# Side-chain replacements in a minibinder against an AbiEi antitoxin

The target was a bacterial transcriptional regulator, the AbiEi antitoxin of a type IV toxin–antitoxin system.

Target sequence: MGNLSLIDRIYDFIKSSYKSGQPFFLKDLYKHFPEINDGTIRESIRRLIDKEKILKAKNGVYELPNPNRVLKSHVVNISNVVEQTYLKDKENNIIGYRSGINFANQLGLTSQTASVEVVYSNNVSNRKREIKLNKSRLIINAPRIKVTNKNYKLLQILDLLTEFEKYSEYDLKQVESKILSYLSGIKLSPDQLERIVEAYPLAAQVKFYKIGGANVITQR

Starting binder sequence: SWEGMTREEKNAASLMGRFTRQLAKRAEALGTESPAFRRFGQEVPALVDDPRLRQQLEDIYASFL

Computed backbone of the complex, before any changes:
């Protein structure tokens, strides 16, 4: 049994750390292998791509091949990038949420959908990032409040209320029960709620209180 | 009692209570003559469509002046 080459060590880490079809980032490899020069990691990645052991979505974004895909795809699916990179961490904790017209559609507030996905995520280095993959777009925003398992649905609703007239085909009164139903599992102290709500525009704060959002969340 | 109130009455009470606390905090921090205090006190009622609730919020603001 010979010594593993550097490329074999990198490939073994990729296989052990990511599922087929799961996007991974070159910068995460730099962090995991601080003893390896960044240029050497990049060269190893080029060789793995040439050998078809990994696929390239764009510079810095890769995935293991998924043999179950009918189309030979060297293109990372936007939905997989969102789910695997921006919505959850490695420990399956929620770190982001979907927003925009597609979230409004999920709640039944509109019949419209869009090929653009709007996401808020703790896993963004800049205030806003846009990724284009084929005919789809992904807009990733930094959240106003750190996203957690406990709060993400509240953050989604406060973002929705901020742009409510843009997203909803119905008046707020007509859909308040759908919004309250979505919030019904959240339990926060009055102080925790206030710290979150006050981070949003005043019109969204007023809408949230007017529909009874605070009563649903703080009643136990 | 709270149990005897409609949902709309409970919601209005929560909004009015919060507005009162916000006004008290801002009056202490800024003073009631501050343009920022006055803008806040006028803006919240203006965001409410229900004329009765809007008037109640305006009355609360007026009580700080």
């Amino acid at each position: 049994m010979g010594n593993l080459s550097l490329i074999d060590r990198i490939y073994d880490f990729i296989k052990s750390s990511y599922k087929s079809g799961q996007p991974f980032f070159l910068k995460d490899l730099y962090k995991h292998f601080p003893e390896i020069n960044d240029g050497t990691i990049r060269e190893s990645i080029r060789r793995l791509i040439d050998k078809e052991k990994i696929l390239k979505a764009k510079n810095g974004v890769y995935e293991l091949p998924n043999p179950n895909r009918v189309l030979k795809s060297h293109v990372v699916n936007i939905s997989n990038v969102v789910e695997q990179t921006y919505l959850k961490d490695k420990e399956n904790n929620i770190i982001g949420y979907r927003s925009g017209i597609n979230f409004a559609n999920q709640l039944g507030l509109t019949s419209q959908t869009a090929s653009v996905e709007v996401v808020y995520s703790n896993n963004v280095s800049n205030r806003k990032r846009e990724i284009k993959l084929n005919k789809s777009r992904l807009i990733i925003n930094a959240p106003r409040i750190k996203v957690t398992n406990k709060n993400y649905k509240l953050l989604q609703i406060l973002d929705l209320l901020t742009e409510f007239e843009k997203y909803s085909e119905y008046d707020l009164k007509q859909v308040e029960s759908k919004i309250l139903s979505y919030l019904s599992g959240i339990k926060l102290s009055p102080d925790q709620l206030e710290r979150i709500v006050e981070a949003y525009p005043l019109a969204a704060q007023v809408k949230f209180y007017k529909i009874g959002g605070a009563n649903v969340i703080t009643q136990r | 009692s709270w149990e005897g109130m409609t949902r709309e009455e409970k919601n209005a009470a929560s909004l009015m209570g919060r507005f009162t606390r916000q006004l008290a905090k801002r009056a202490e921090a800024l003073g009631t003559e501050s343009p920022a205090f006055r803008r806040f006190g006028q803006e919240v009622p203006a965001l409410v469509d229900d004329p009765r609730l809007r008037q109640q919020l305006e009355d609360i603001y007026a009580s700080f002046l």

All structures and binding outcomes described here were computed, and none was measured.

## Step 1. L15D and L47D

Leu15, in the binder's first helix, lay against target Tyr209, while Leu47, in its second, touched target Leu202, Ala203 and Val206. According to the structural model, replacing both with aspartate greatly decreased binding. No reliable pose emerged, probably because short, charged side chains are poor partners for these largely nonpolar surfaces. The starting design remained the parent, the best design so far and the basis for the next step.

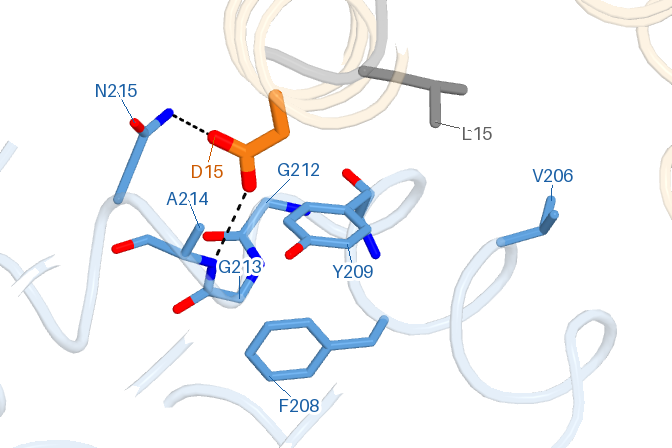
L15D near target Val206 and Tyr209, with the old side chain gray, the new one orange and target residues blue. Here and below, any dashes link polar atoms that lie close in one sampled model; some don't hold up in repeat predictions, and the text doesn't count them.

## Step 2. S14A and L15V

Binder Ser14 and Leu15 both touched target Tyr209, and Ser14 also hydrogen-bonded to target Asn215. In predicted binding, the variant was severely impaired. It could not be placed with confidence. Alanine lacks a hydroxyl and valine has less reach than leucine, so either replacement could have been responsible.

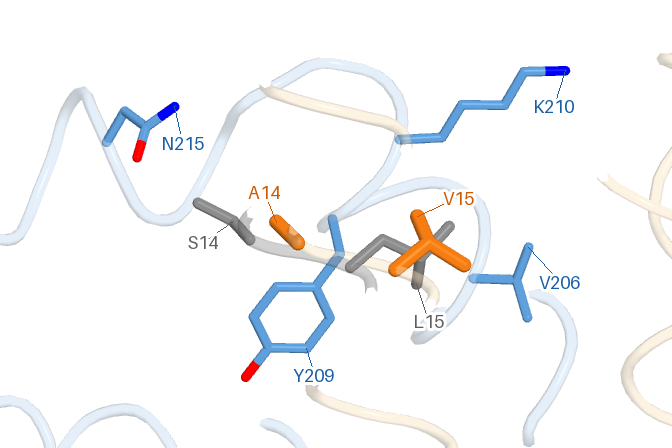
S14A and L15V beside target Tyr209 and Asn215.

## Step 3. K10V and L15A

Lys10, in the first helix, only grazed target Asn215, whereas Leu15 rested on target Tyr209. With these replacements, predicted binding got much worse. The pose was again uncertain. Every shortening of Leu15 had now accompanied a large loss, suggesting a need for length here, although none was tested alone.

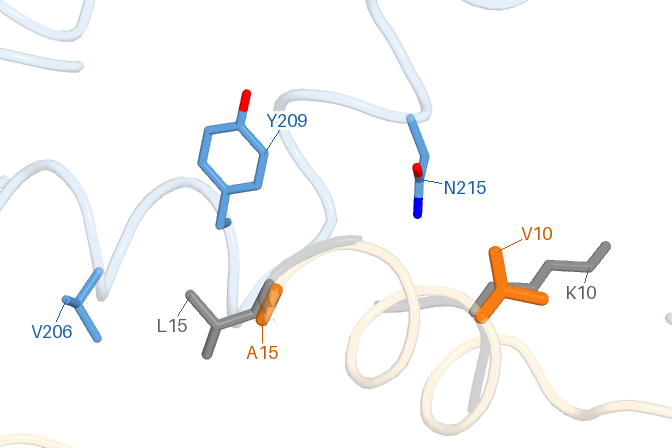
K10V and L15A overlaid on the parent's pose, near target Tyr209 and Asn215.

## Step 4. E8D and K10V

Glu8, in the first helix, formed a salt bridge with target Lys173, and Lys10 lay at the fringe of the interface. Judged against the parent, the variant's predicted hold was far looser. No dependable pose was found. Aspartate may have been too short for the bridge, or valine, which forms helices poorly, may have unsettled the binder.

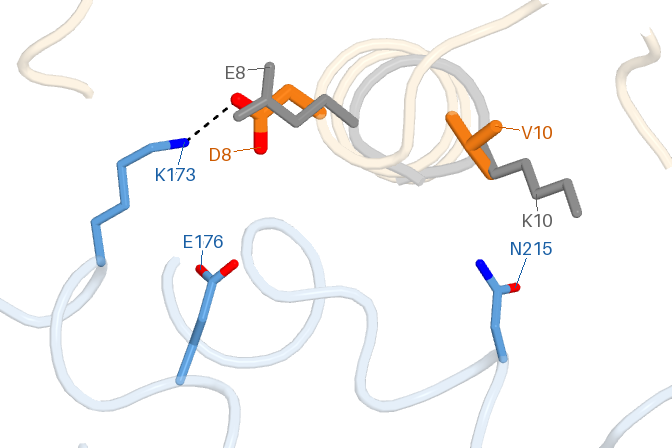
E8D and K10V with target Lys173, Glu176 and Asn215.

## Step 5. E43K and V44E

Glu43 and Val44, in the binder's second helix, both leaned on target Leu202. The modeled complex suggested that these replacements loosened binding greatly. Its geometry was unreliable, but a charge at position 44 would plausibly be costly beside leucine. The charge reversal at 43 may also have contributed.

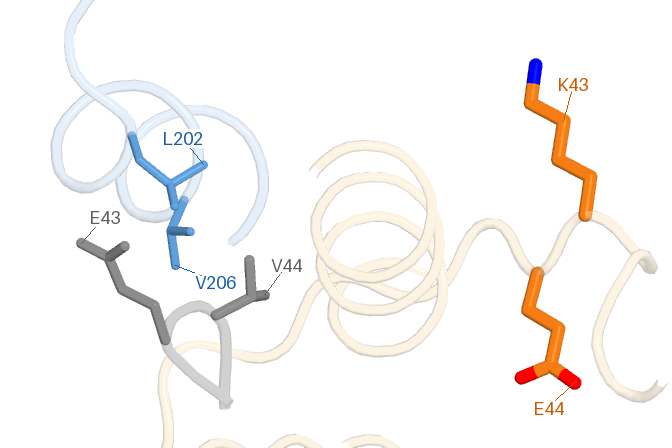
E43K and V44E overlaid on the parent's pose, beside target Leu202 and Val206.

## Step 6. N11S and D49E

Asn11, in the first helix, hydrogen-bonded to target Asn215 and to the backbone of target Lys210 and Ile211. The loop residue Asp49 just brushed target Lys210. Swapped into the parent, the pair sharply impaired predicted binding.

Ser11 bonded to the backbone of target Lys210 and Gly212 but missed Asn215, and Glu49 made no lasting contact. New bonds from binder Gln22 to target Glu194 and Glu198 did not compensate. Asparagine's amide probably linked partners that a lone hydroxyl could not span.

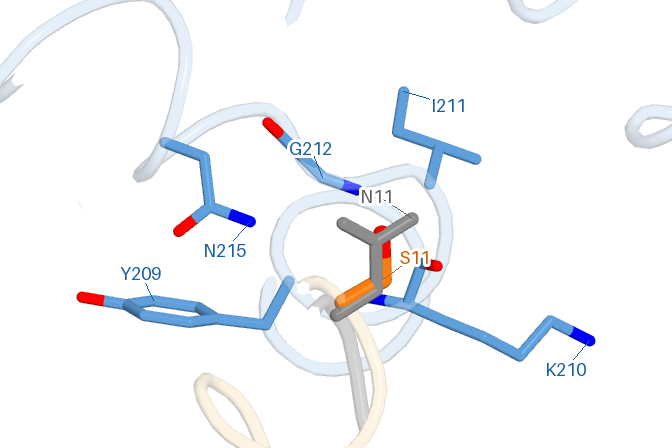
N11S beside target Lys210, Ile211, Gly212 and Asn215.

## Step 7. W2L and V48T

Both positions lay in binder loops, Trp2 against target Asn215 and Val48 in faint contact with target Val206. According to the structural model, the replacements decreased binding substantially. No trustworthy pose remained to show whether losing the large ring or adding a polar hydroxyl mattered more.

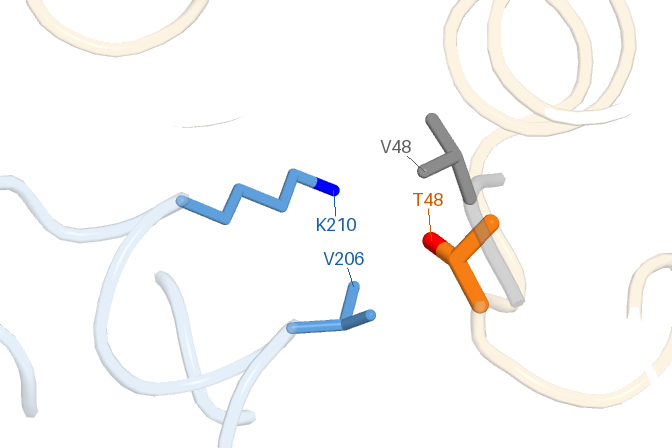
V48T near target Val206 and Lys210.

## Step 8. M16R and V44L

Met16, in the first helix, had no persistent contact with the target, while Val44 touched target Leu202. In terms of predicted binding, the variant was improved, and it became the parent.

Leu44 reached both Leu202 and Val206 of the target, whereas Arg16 stayed out of contact. Binder Asn11 lost its bond to target Ile211, and binder Glu43 eased away from Leu202. Fuller nonpolar packing by leucine was the likeliest benefit, though an indirect effect of Arg16 could not be excluded.

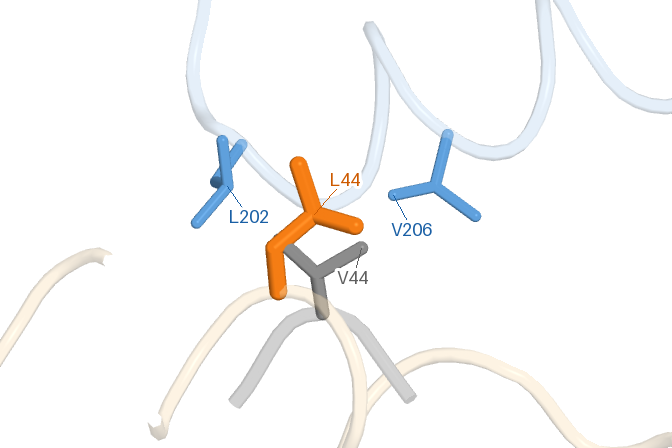
V44L beside target Leu202 and Val206.

## Step 9. R18M and F40Y

Arg18, in the first helix, formed a salt bridge with target Glu194, hydrogen-bonded to target Gln205 and lay against target Tyr209. Phe40, in the second helix, touched target Leu202. With both replaced, predicted binding got better, and this variant became the parent.

Met18 packed against Glu194 and Tyr209, and Tyr40 kept the Leu202 contact, although binder Leu47 slipped off target Val206. Binder Arg21 took over the bridge to Glu194, while binder Gln22 and Lys25 gained a hydrogen bond and a salt bridge, respectively, to target Glu198. Removing Arg18 may have freed its neighbors to engage this acidic patch, but the two replacements were not separated.

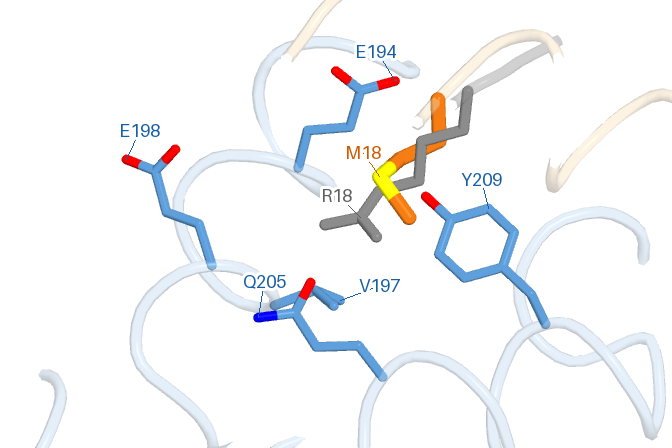
R18M among target Glu194, Glu198, Gln205 and Tyr209.

## Step 10. K25W and L44F

Binder Lys25 paired with target Glu198, and Leu44 covered target Leu202 and Val206. Compared with the parent, the variant's computed hold was much looser. Phe44 kept both contacts, but Trp25 scarcely reached Glu198, and binder Asn11 no longer packed against target Lys210. The missing salt bridge was a likely cause, perhaps compounded by aromatic bulk at 44.

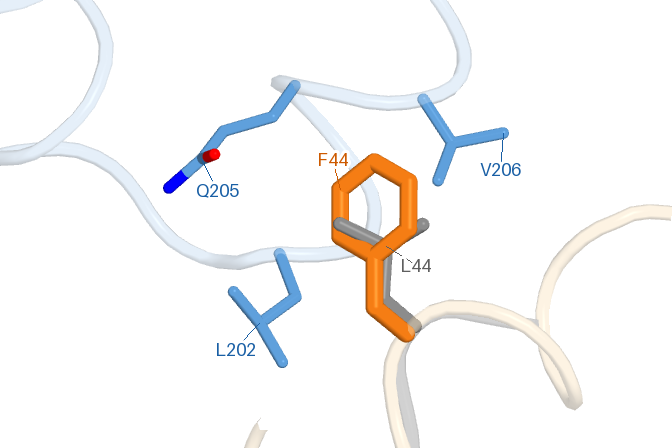
L44F beside target Leu202, Gln205 and Val206.

## Step 11. L44V and L47M

Binder Leu44 and Leu47 shared target Leu202 and also touched target Val206 and Ala203, respectively. The modeled complex suggested that the replacements loosened binding. Met47 added a contact with Val206, but Val44 only skimmed its partners. Binder Ser14 lost target Tyr209 and Asn215, and binder Met18 lost target Glu194. The result supported, without proving, an advantage for leucine over valine at 44.

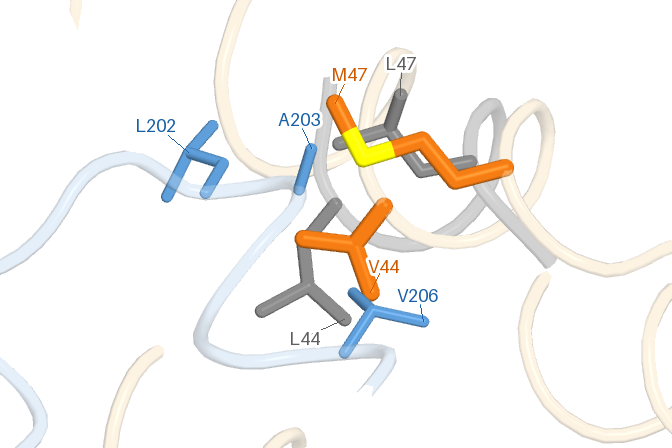
L44V and L47M facing target Leu202, Ala203 and Val206.

## Step 12. L44W and L47F

The same two leucines, on the nonpolar patch around target Leu202, were replaced with aromatic residues. Introduced into the parent, these strongly impaired predicted binding.

Trp44 extended to target Gln205 and Tyr209, hydrogen-bonding to the former, and Phe47 added target Val206. However, binder Ser14 left Tyr209 and binder Tyr40 left Leu202. The large rings probably gained their contacts by displacing their neighbors.

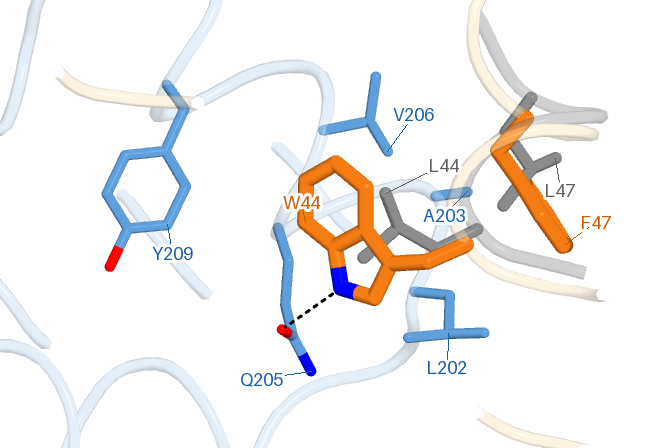
L44W and L47F against target Leu202, Gln205, Val206 and Tyr209.

## Step 13. N11M and K25R

Binder Asn11 hydrogen-bonded to target Asn215 and the Lys210 backbone, while Lys25 bridged to target Glu198. According to the structural model, the replacements decreased binding. Met11 rested on target Ile211 and Gly212 without hydrogen bonds, and Arg25 hardly touched target Glu194 or Glu198. Either loss could explain the decline, and keeping a positive charge had not preserved the bridge.

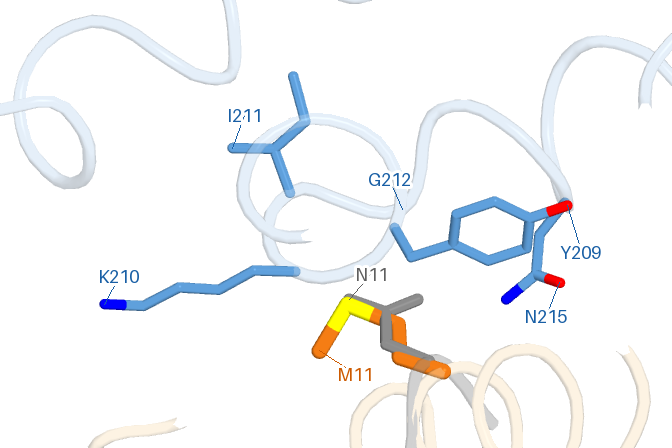
N11M near target Lys210, Ile211, Gly212 and Asn215.

## Step 14. N11F and E43I

Binder Asn11 again supplied its bonds to target Lys210 and Asn215, and Glu43 was only marginally in contact with target Leu202. In predicted binding, the variant was badly impaired.

Phe11 lay against target Tyr209 and Lys210, and Ile43 against Leu202. Meanwhile, binder Arg7 lost a bond to the backbone of target Ile211, Met18 left target Glu194, and Leu44 left Leu202. Added nonpolar contact apparently could not make up for these losses and the missing amide.

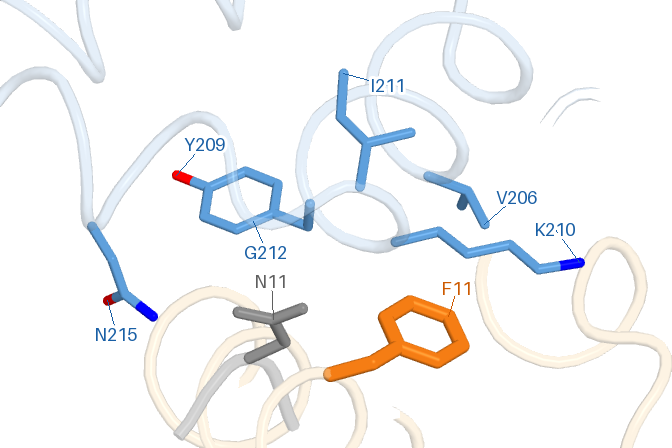
N11F among target Tyr209, Lys210 and Asn215.

## Step 15. N11M and L44Y

These replacements removed the binder amide bonded to target Lys210 and Asn215 and the leucine spanning target Leu202 and Val206. Predicted binding got far worse. Met11 kept only packing against Lys210, and Tyr44 touched only Val206. Binder Leu15 and Leu47 gained Val206, but Arg7 lost its bond to target Ile211. The larger decline than in step 13, which shared N11M, suggested that tyrosine fitted poorly at 44.

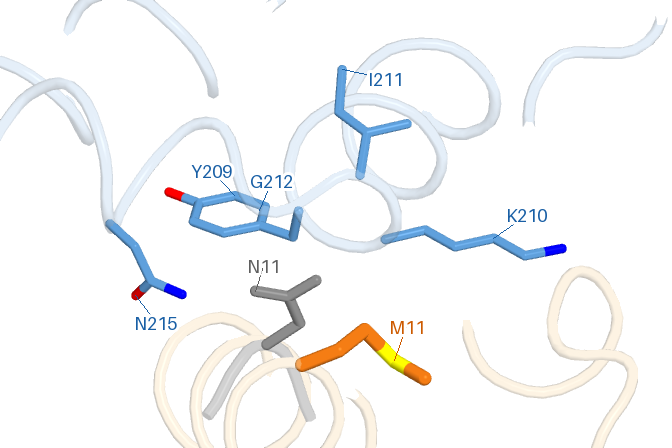
N11M beside target Lys210, Gly212 and Asn215.

## Step 16. L15M and L47R

Binder Leu15 touched target Tyr209, and Leu47 touched target Leu202 and Ala203. Judged against the parent, the variant's predicted hold was neither appreciably firmer nor looser, so the parent was kept.

Met15 retained Tyr209 and added target Val206, consistent with a need for nonpolar reach. Arg47 preserved both contacts, probably because arginine, unlike aspartate, carries its charge beyond a long hydrocarbon stem that can pack.

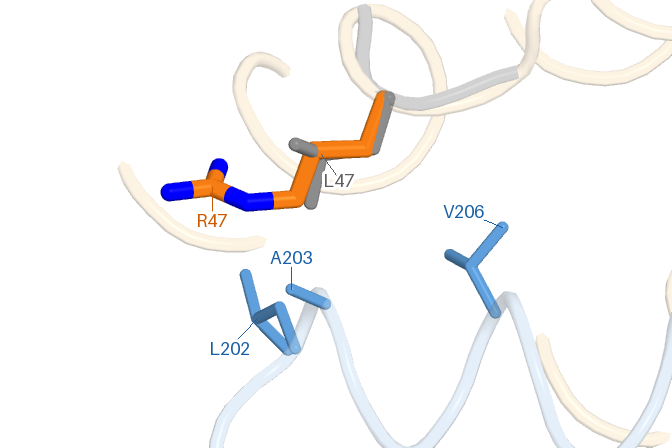
L47R beside target Leu202, Ala203 and Val206.

## Step 17. W2R and G17S

Binder Trp2 lay against target Asn215, and Gly17, in the first helix, made no regular contact. The modeled complex suggested essentially no change in binding, and the parent was retained. Neither new residue engaged the target steadily. Trp2 thus appeared dispensable in this parent, which cast some suspicion on V48T in step 7.

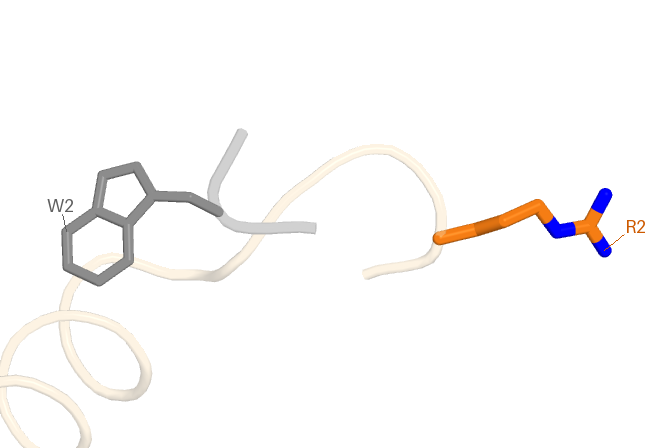
W2R, with the parent overlaid on the new pose and no target residue near enough to be drawn.

## Step 18. M18W and A62E

Binder Met18 touched target Glu194 and Tyr209, while Ala62, in the third helix, had no stable contact. Placed in the parent, the replacements impaired predicted binding.

Trp18 also reached target Val197, Glu198 and Gln205, hydrogen-bonding to the last, and Glu62 remained unengaged. Binder Gln22 and Lys25 gained interactions with Glu194, but Leu44 lost target Leu202. The ring may have shifted the second helix, although the contacts did not clearly explain the decline.

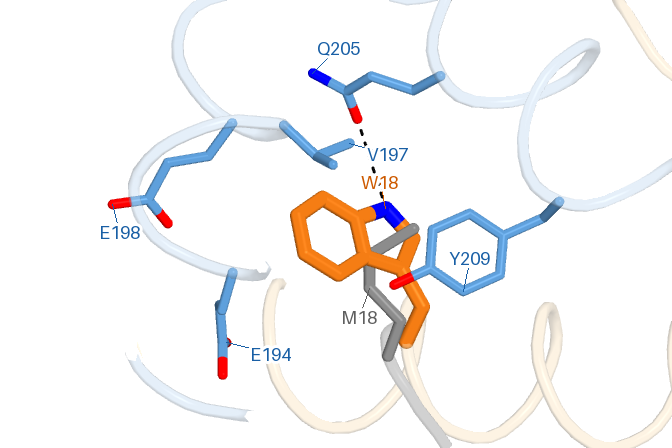
M18W among target Glu194, Val197, Glu198, Gln205 and Tyr209.

## The resulting design

The best design came from step 9 and carried M16R, R18M, F40Y and V44L. It had a confidently modeled interface and was predicted to bind far better than the starting design.

Final binder sequence: SWEGMTREEKNAASLRGMFTRQLAKRAEALGTESPAFRRYGQELPALVDDPRLRQQLEDIYASFL

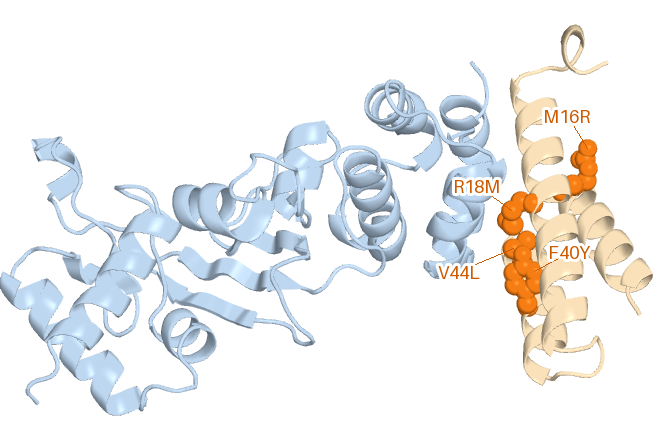
The final complex, with the target pale blue, the binder pale orange and the replaced side chains as orange spheres.

## What the predictions favored

Because replacements came in pairs, the preferences of individual positions remain inferences. Against target Leu202, Ala203 and Val206, the predictions favored leucine at binder position 44, supported by Tyr40, Val48 and a long side chain at 47. Target Tyr209 was best served by leucine or methionine at 15 and methionine at 18.

Around this core, the favored design used Asn11 and Ser14 to hydrogen-bond to target Asn215, with Asn11 also holding the Lys210 backbone. Binder Arg7 and Glu8 paired with target Glu176 and Lys173, while Arg21, Gln22 and Lys25 met the acidic patch of target Glu194 and Glu198.

The predictions argued against shortening Leu15, replacing Asn11 or Lys25, placing acidic residues at 15, 44 or 47, and putting large rings at 18 or 44. They favored side chains that fitted without disturbing their neighbors over those that simply touched more of the target.